The starting design was an antibody Fv modelled against the bacterial large ribosomal subunit protein uL24. All structures and binding changes described here are a computational model's predictions, and none was observed experimentally. Residues are numbered sequentially along each chain.

Target: MKKIKIKKDDQVLVIAGKDKGKKGNVIRVITSKNQAVVEGVNISTRHIKARPGVSQTGIVKGESPIHISNLLLVDPETGKSGRAYKKKLEDGSKVRMVKSGRR

Starting design: VH: QVHLEESGGGLVKPGGSLRLSCVASGFTFSKYDMSWIRQAPGKGLEWLSYIFSTGYEISNADSMKGRFTISRDNARSSLYLQVHSLRVEDTAVYYCARNDDGDDYDNAWVDHWGQGTLVTVSS VL: QSALTQPPSASGTPGQRVTISCSGSSSNIGGSYVHWYQQLPGTAPKLLIYSNNERPSGVPDRFSGSRSGTSASLAISGLRSEDEADYYCAAKDISRDVFVFGTGTKVTVL

This is the structural model for those sequences.
């Protein structure tokens, strides 16, 4: 089963594309596609044609998924951004860390 | 308490249309993904559609394409299913369902179900 | 439309252990978590097991789930007459981006 290192409620920095430089909170992840939906990032517009019974027509905007390769995790304690990794503590437990040096 | 109340079912002729509604209460509707699920009489469950809390992203089963449209109105805490060109095989109880995904959309489940609304398609 | 296969029925006497299989593929059970729903006669379904083996509050510990490879299993230990119901597995089909139920299993208490 595939896992990704970005989780819901993480703050992330966008590092490529039209939203480069934005920070936002992860709303959800889509592990099978290596994607996340990030608040305020990758806003897309969809036109919904009028049909009988459709409650919303016209322009609908919302965050579209973005590939996690375009994201860096922002360390909540330091505010620095970088790639996530797992570090094994002396008691055997694992914590998620932010690698301050870019690769 | 979480409550989901469906309405809009009934008897309709083939080729007809209905709008199913689900009014939610007891939780912050705009924070939850929602689904429609149906069950034909004496048959199993069919997951028809899944809509993100924002309303933008939607997953539809093949049986829905071209005839059914899911939508939501977060200001009214309401979920909708517009059904067109109804056929006899669309006869079923239609359930409103609240989803939880445990941080990952690919692992989503239904944590609360409505009582369902019966749609009968018969000439 | 359904990608998950369950036996149509299972039965046992009170106190027995009953297992229900749920067979899928690498695109569904192999790639996502499996959930289980109980539907008592004449009622809406309710969540029984989520995320392969987690029990929501109020579900007795005699219900348990497991997942291995492309298959999942629900076990009911200490079978009781109130367990007579239909049981459905569910998972996401990753390749199709849709959610699917199993074909359903009617459990009968003899």
């Amino acid at each position: 089963m595939k896992k990704i290192k970005i989780k819901k409620d993480d703050q992330v920095l966008v590092i490529a594309g039209k939203d480069k430089g934005k920070k936002g909170n992860v709303i959800r992840v889509i592990t099978s596609k290596n994607q996340a939906v990030v608040e305020g990032v990758n806003i897309s517009t969809r036109h919904i044609k009028a049909r009988p019974g459709v409650s919303q027509t016209g322009i609908v905007k919302g965050e579209s998924p973005i590939h996690i390769s375009n994201l860096l995790l922002v360390d909540p304690e330091t505010g620095k951004s970088g790639r996530a990794y797992k570090k094994k503590l002396e008691d055997g437990s694992k914590v998620r860390m932010v690698k301050s040096g870019r690769r | 308490q979480v409550h989901l109340e469906e309405s809009g079912g009934g008897l309709v002729k083939p080729g007809g249309s209905l709008r199913l509604s689900c009014v939610a209460s007891g939780f912050t509707f705009s924070k939850y993904d929602m689904s429609w699920i149906r069950q034909a009489p004496g048959k199993g469950l069919e997951w028809l559609s899944y809509i993100f809390s924002t309303g933008y992203e939607i997953s539809n089963a093949d049986s829905m394409k071209g005839r059914f449209t899911i939508s939501r109105d977060n200001a009214r805490s309401s979920l909708y299913l517009q059904v067109h060109s109804l056929r006899v095989e669309d006869t079923a109880v239609y359930y409103c369902a609240r989803n939880d995904d445990g941080d990952d959309y690919d692992n989503a489940w239904v944590d609360h179900w409505g009582q369902g609304t019966l749609v009968t398609v018969s000439s | 439309q359904s990608a998950l296969t369950q036996p149509p029925s299972a039965s046992g006497t009170p106190g027995q252990r009953v297992t229900i299989s749920c067979s899928g593929s690498s695109s569904n059970i192999g790639g996502s978590y499996v959930h289980w729903y109980q539907q008592l006669p004449g009622t809406a379904p309710k969540l029984l097991i989520y995320s392969n083996n987690e029990r929501p509050s109020g579900v007795p510990d005699r219900f348990s789930g497991s997942r291995s490879g492309t298959s999942a299993s629900l076990a009911i230990s200490g079978l009781r007459s109130e367990d007579e119901a239909d049981y459905y597995c569910a998972a996401k089909d990753i390749s199709r981006d849709v959610f699917v139920f199993g074909t359903g299993t009617k459990v009968t208490v003899l």

The heavy chain made most of the contacts. In CDR-H3, heavy D103 to D106 ran along target V29 to S32, hydrogen bonding largely to its backbone. Heavy D33 and D101 formed salt bridges with target R28, against which heavy F52 packed, while heavy Y56 in CDR-H2 lay on target S44, R46 and G62. The light chain touched target M1, S32 and K33.

The first variant, heavy Y56F with light G31A, was predicted to bind better and became the working design. Heavy F56 kept the tyrosine's packing and its backbone hydrogen bond to target R46, and also reached V60 and K61. Losing the hydroxyl may have let the ring settle against nonpolar parts of these strands. Light residue 31 only grazed target M1 in either form, so heavy F56 was the likelier contributor, although the changes were not separated.

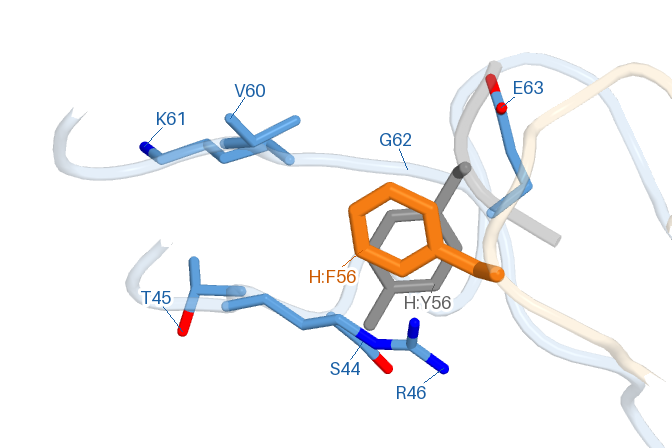
Heavy Y56F beside target S44, R46 and V60 to G62, with the old side chain gray, the new one orange and target residues blue. Dashes in these pictures mark polar contacts in a single prediction; the text goes by what most predictions agree on, which may be fewer bonds.

Heavy D101E/Y105E/D106V was predicted to bind far worse. It could not be placed reliably on the target, so its contacts were unknown. The changes lengthened an acid paired with target R28, replaced the ring on I30 with a charge, and removed a polar side chain that hydrogen bonded around T31 and S32.

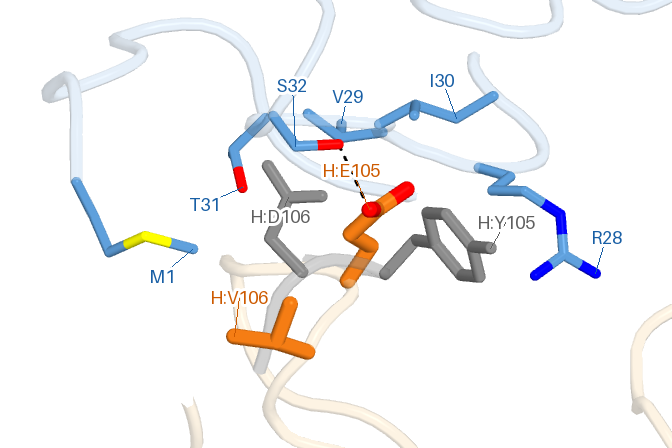
Heavy Y105E/D106V near target V29 to S32.

Heavy F56G/D104Q also underperformed badly in silico and gave no dependable pose. Glycine had nothing with which to cover the target patch around R46 and V60, and glutamine may have been too long to reproduce the hydrogen bonds from heavy D104 to target T31.

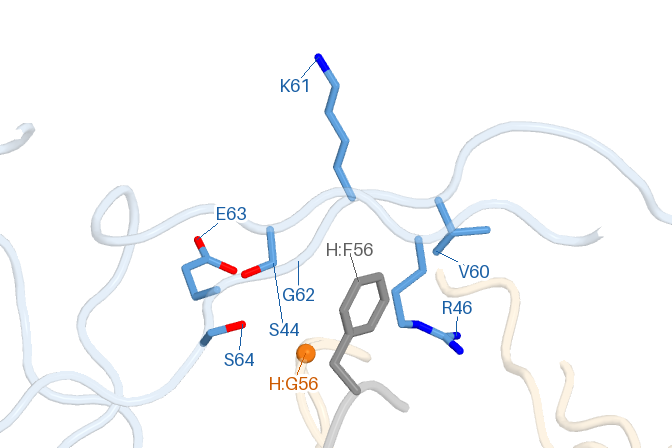
Heavy F56G with target S44, R46 and V60 to G62.

Heavy D101R/G102A/D104E was predicted to weaken binding, and its placement was uncertain. Arginine put a positive charge where an aspartate had paired with target R28, making repulsion plausible. The added methyl beside target K8 and the longer acid at T31 could also have contributed.

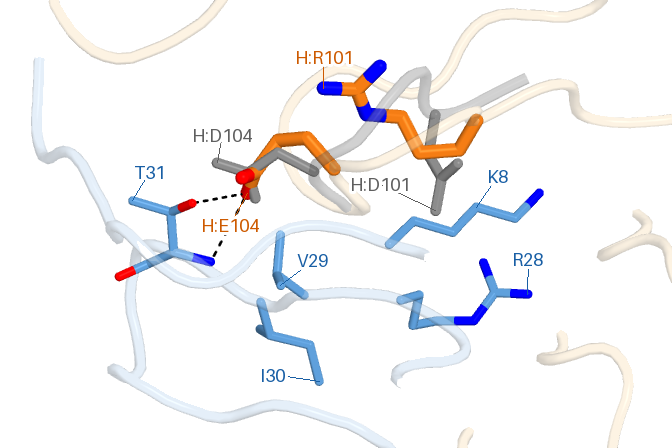
Heavy D101R/D104E near target K8, R28 and T31.

For heavy Y50I/F52K with light S32A, predicted binding was much worse, with no well-defined complex. Heavy F52 had packed on target R28 and I30, and lysine would bring a like charge to the former and a poor nonpolar partner to the latter. Heavy Y50 and light S32 had only brushed target R28 and M1, respectively.

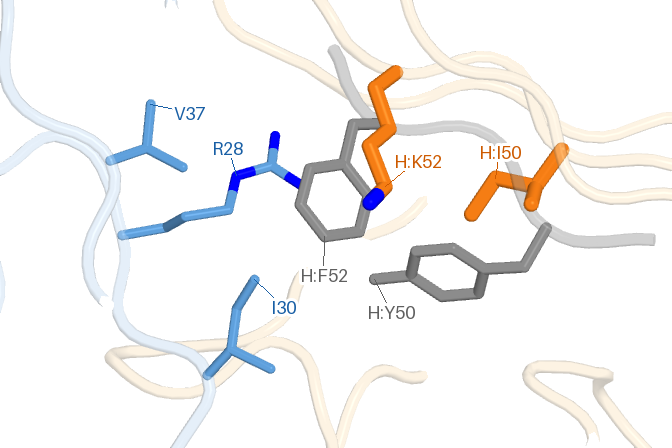
Heavy Y50I/F52K beside target R28, I30 and V37.

Heavy G102N/Y105T/D106N was predicted to weaken binding sharply, and no trustworthy pose emerged. Threonine offered target I30 much less surface than tyrosine, and asparagine at heavy 106 lacked the charge of the aspartate at S32. Replacing the glycine may also have restricted the loop's shape.

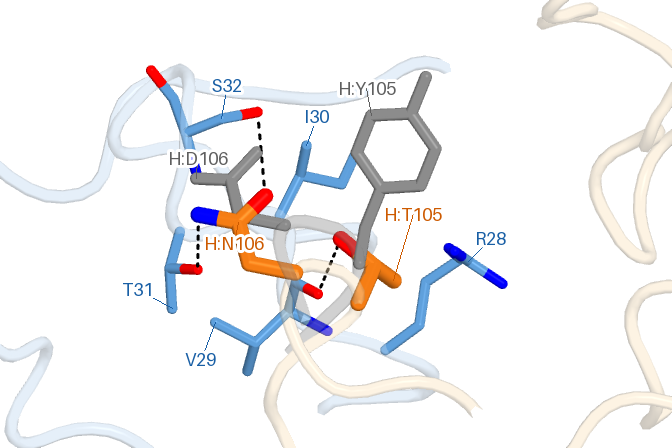
Heavy Y105T/D106N along target V29 to S32.

Heavy D33T/E57Q/D104S outperformed the working design in silico and replaced it. Heavy S104 preserved the hydrogen bonds to target T31, suggesting that a short polar group could serve there. Heavy T33 gave up the salt bridge to target R28, and heavy Q57 left P65 to graze R46. Elsewhere, heavy Y105 packed on target R28 and heavy framework T69 hydrogen bonded to R51, while heavy F52 lost I30 and the light chain lost contacts with S32 and K33. This mixed exchange did not clearly explain the gain.

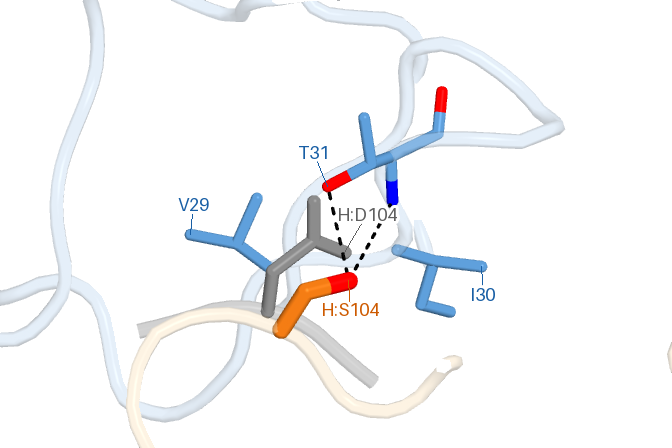
Heavy D104S next to target V29, I30 and T31.

Heavy T33D/S104D with light F99G was predicted to strengthen binding further and was carried forward, restoring both aspartates while retaining heavy Q57. Heavy D33 packed on target R28 and regained its salt bridge, and heavy D104 kept the bonds to T31. Heavy Y50 now hydrogen bonded to target R28 and heavy F52 packed on I30 and V37, although heavy D101 and Y105 let go of R28. The rearranged contacts around this arginine may have helped. Light residue 99 had no persistent target contact before or after, so any effect of it was presumably indirect.

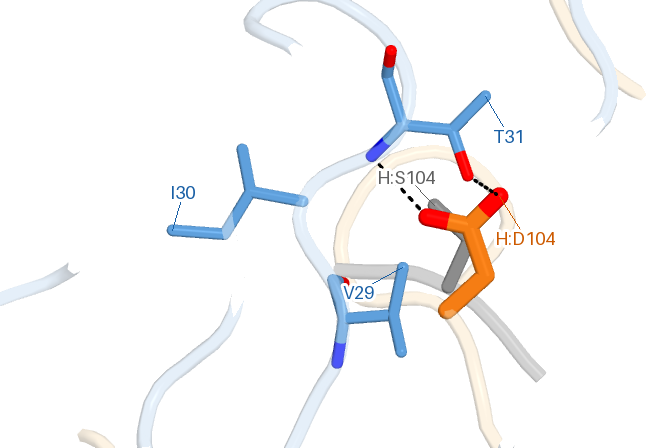
Heavy S104D next to target V29, I30 and T31.

Heavy Y50V/D103L/D104L fell far below the new working design in silico and had no reliable pose. Nonpolar side chains could not supply the hydrogen bonds that heavy Y50 had made to target R28, heavy D103 to the K8 backbone, and heavy D104 to T31. Removing acids near target K7 and K8 probably also reduced electrostatic attraction.

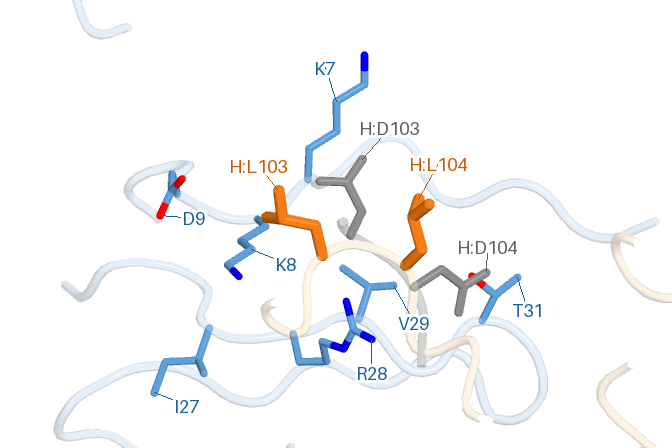
Heavy D103L/D104L near target K7, K8, V29 and T31, with the variant laid onto the earlier design's pose.

Heavy T54G/D106S was predicted to bind worse. Heavy S106 still hydrogen bonded to target T31 and S32, but heavy G54 no longer packed on I27. Heavy F52 also lost target I30 and V37, and heavy D103 its bond to the K8 backbone. The cost may therefore have come from looser CDR-H2 packing, though the lost charge at heavy 106 could not be excluded.

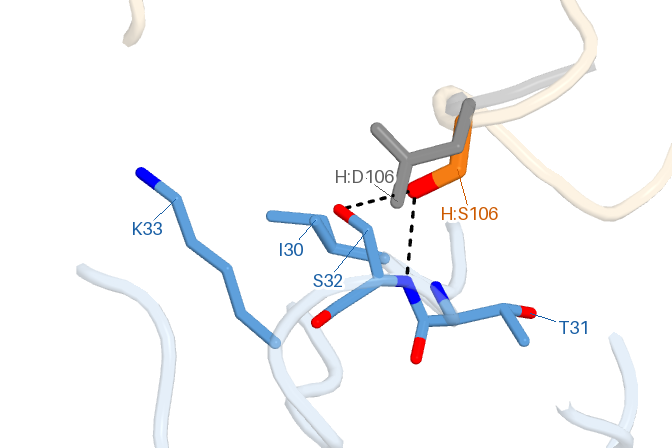
Heavy D106S beside target T31 and S32.

Heavy F56I/D100Y with light A31R was predicted to weaken binding greatly. Heavy I56 stayed on its patch but lost both the packing and the backbone hydrogen bond to target R46. Heavy D100 had formed a salt bridge with target R28, whereas the tyrosine made no lasting contact, and heavy Y50 lost its bond to R28 too. Light R31 only skimmed target M1 and S32. New contacts from heavy I58 to target R46 and light D97 to K33 apparently did not compensate.

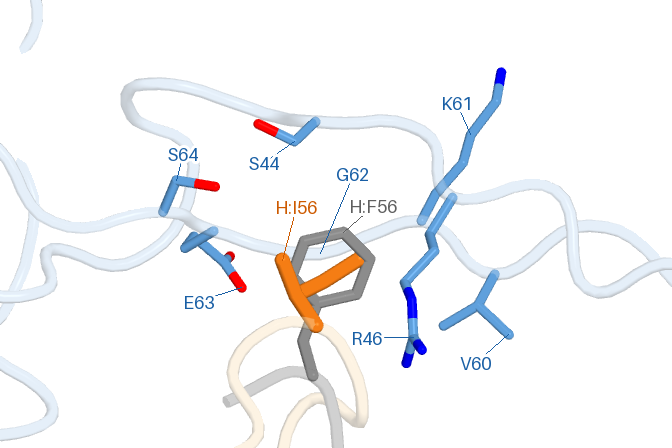
Heavy F56I against target S44, R46 and V60 to G62.

Heavy I58L/G102L underperformed in silico. Heavy residue 58 remained without a stable target contact, and heavy L102 kept the glycine's backbone hydrogen bond to target R28. The differences lay nearby: heavy D33 no longer packed on R28, heavy Y50 lost its bond to it, and CDR-H2 shifted from target S44 toward E63 and S64. Added bulk beside the arginine may have disturbed its other partners.

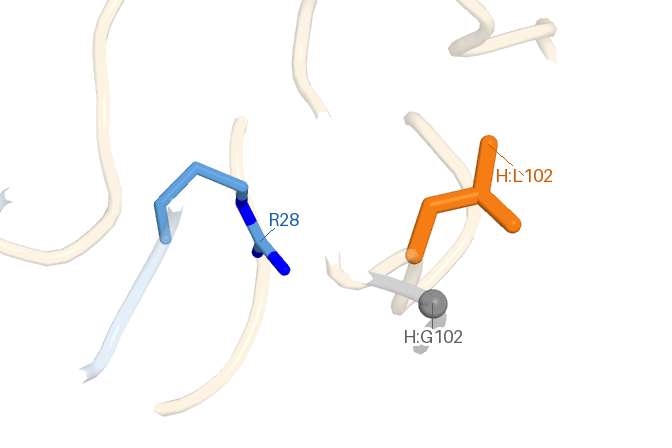
Heavy G102L beside target R28.

With heavy F56L/D104E, the design was predicted to bind far worse. Like isoleucine, leucine lost the backbone hydrogen bond to target R46, and it also missed K61, suggesting that a branched side chain seated the loop less well than a flat ring. Heavy E104 retained the bonds to target T31. Despite some new contacts elsewhere, heavy D33, F52 and T54 lost packing on target R28, V37 and I27, respectively.

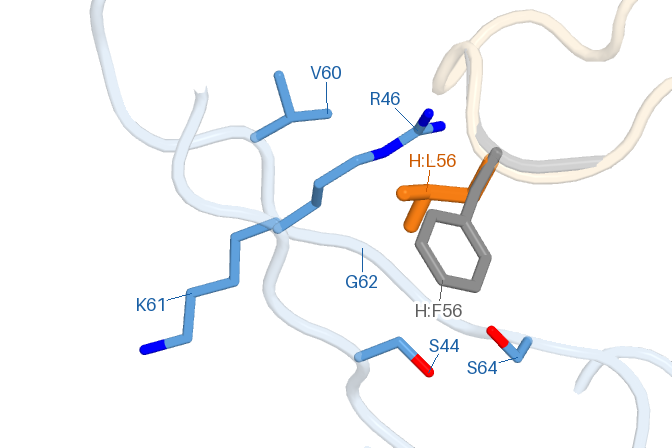
Heavy F56L with target S44, R46 and V60 to G62, the old binder laid onto the new pose.

Heavy F56Y/D100E/G102Y underperformed by a wide margin in silico. Heavy Y56 moved off the target R46 patch onto S64 and P65. Heavy E100 kept the charge but not the salt bridge to target R28, and heavy Y102 lost the backbone bond to that residue. Because tyrosine had occupied the R46 patch in the starting design, the CDR-H3 changes may have driven the displacement.

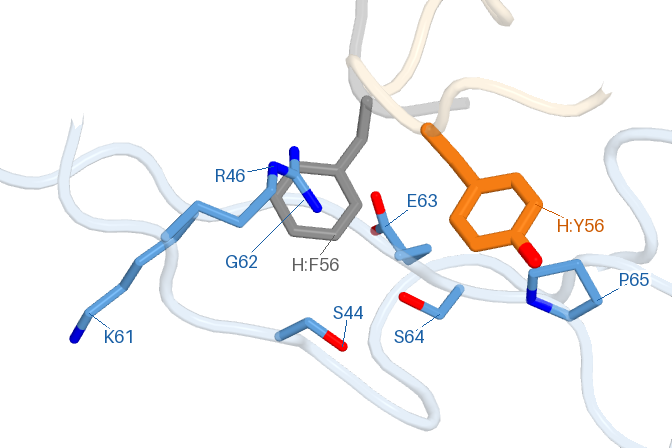
Heavy F56Y near target R46, G62, S64 and P65.

Heavy D33W/S53T/I58P was predicted to bind much worse, and its binding geometry was unresolved. Tryptophan put a large neutral ring in place of an acid paired with target R28. Heavy S53 had made only marginal contact with target I27 and heavy I58 no consistent contact, but proline could have distorted the CDR-H2 backbone.

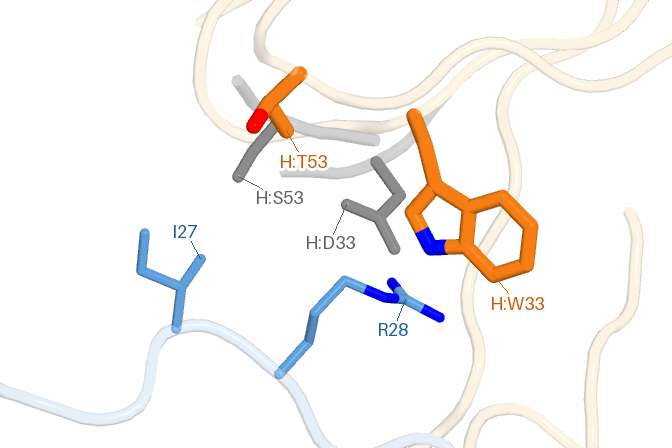
Heavy D33W/S53T beside target I27 and R28.

Heavy F56Y/G102K with light G99L was predicted to weaken binding severely. Heavy Y56 resumed its original contacts, without target V60 and K61. Heavy K102 lost the backbone bond to target R28, and its positive charge may have been unfavorable there. Heavy D33 packing and the heavy Y50 bond at R28 also disappeared, as did heavy F52 packing on I30. Light L99 made no sustained target contact.

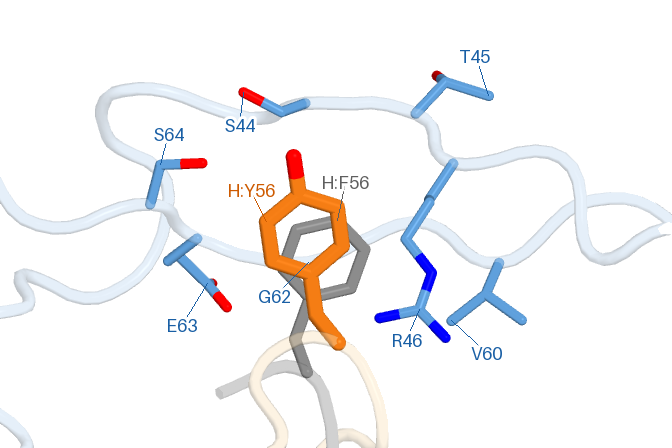
Heavy F56Y among target S44, R46, V60 and G62.

The best design overall was thus the eighth variant, which differed from the start by heavy Y56F/E57Q and light G31A/F99G. It was predicted to bind far better than the starting design, with moderate confidence in the modelled interface.

Final design: VH: QVHLEESGGGLVKPGGSLRLSCVASGFTFSKYDMSWIRQAPGKGLEWLSYIFSTGFQISNADSMKGRFTISRDNARSSLYLQVHSLRVEDTAVYYCARNDDGDDYDNAWVDHWGQGTLVTVSS VL: QSALTQPPSASGTPGQRVTISCSGSSSNIGASYVHWYQQLPGTAPKLLIYSNNERPSGVPDRFSGSRSGTSASLAISGLRSEDEADYYCAAKDISRDVGVFGTGTKVTVL

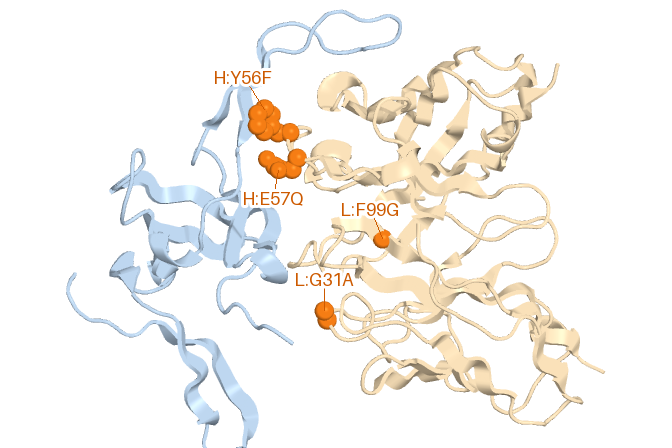
The whole final complex, with the target pale blue, the binder pale orange and side chains that differ from the start as orange spheres.

Since every variant combined changes, preferences at single positions remained inferences. The predictions favored surrounding target R28 with short acids at heavy 33 and 100, a hydrogen-bonding tyrosine at heavy 50, and a phenylalanine at heavy 52 that also reached I30 and V37. On the target patch formed by S44, R46 and V60 to G62, they favored phenylalanine at heavy 56 over tyrosine, branched side chains or glycine, with heavy T54 packing nearby on I27. Along target V29 to S32, they favored short hydrogen-bonding residues at heavy 103, 104 and 106, all aspartate in the best design, and an aromatic ring at heavy 105. They disfavored positive charges near target R28, nonpolar replacements for the CDR-H3 aspartates, and anything larger than glycine at heavy 102.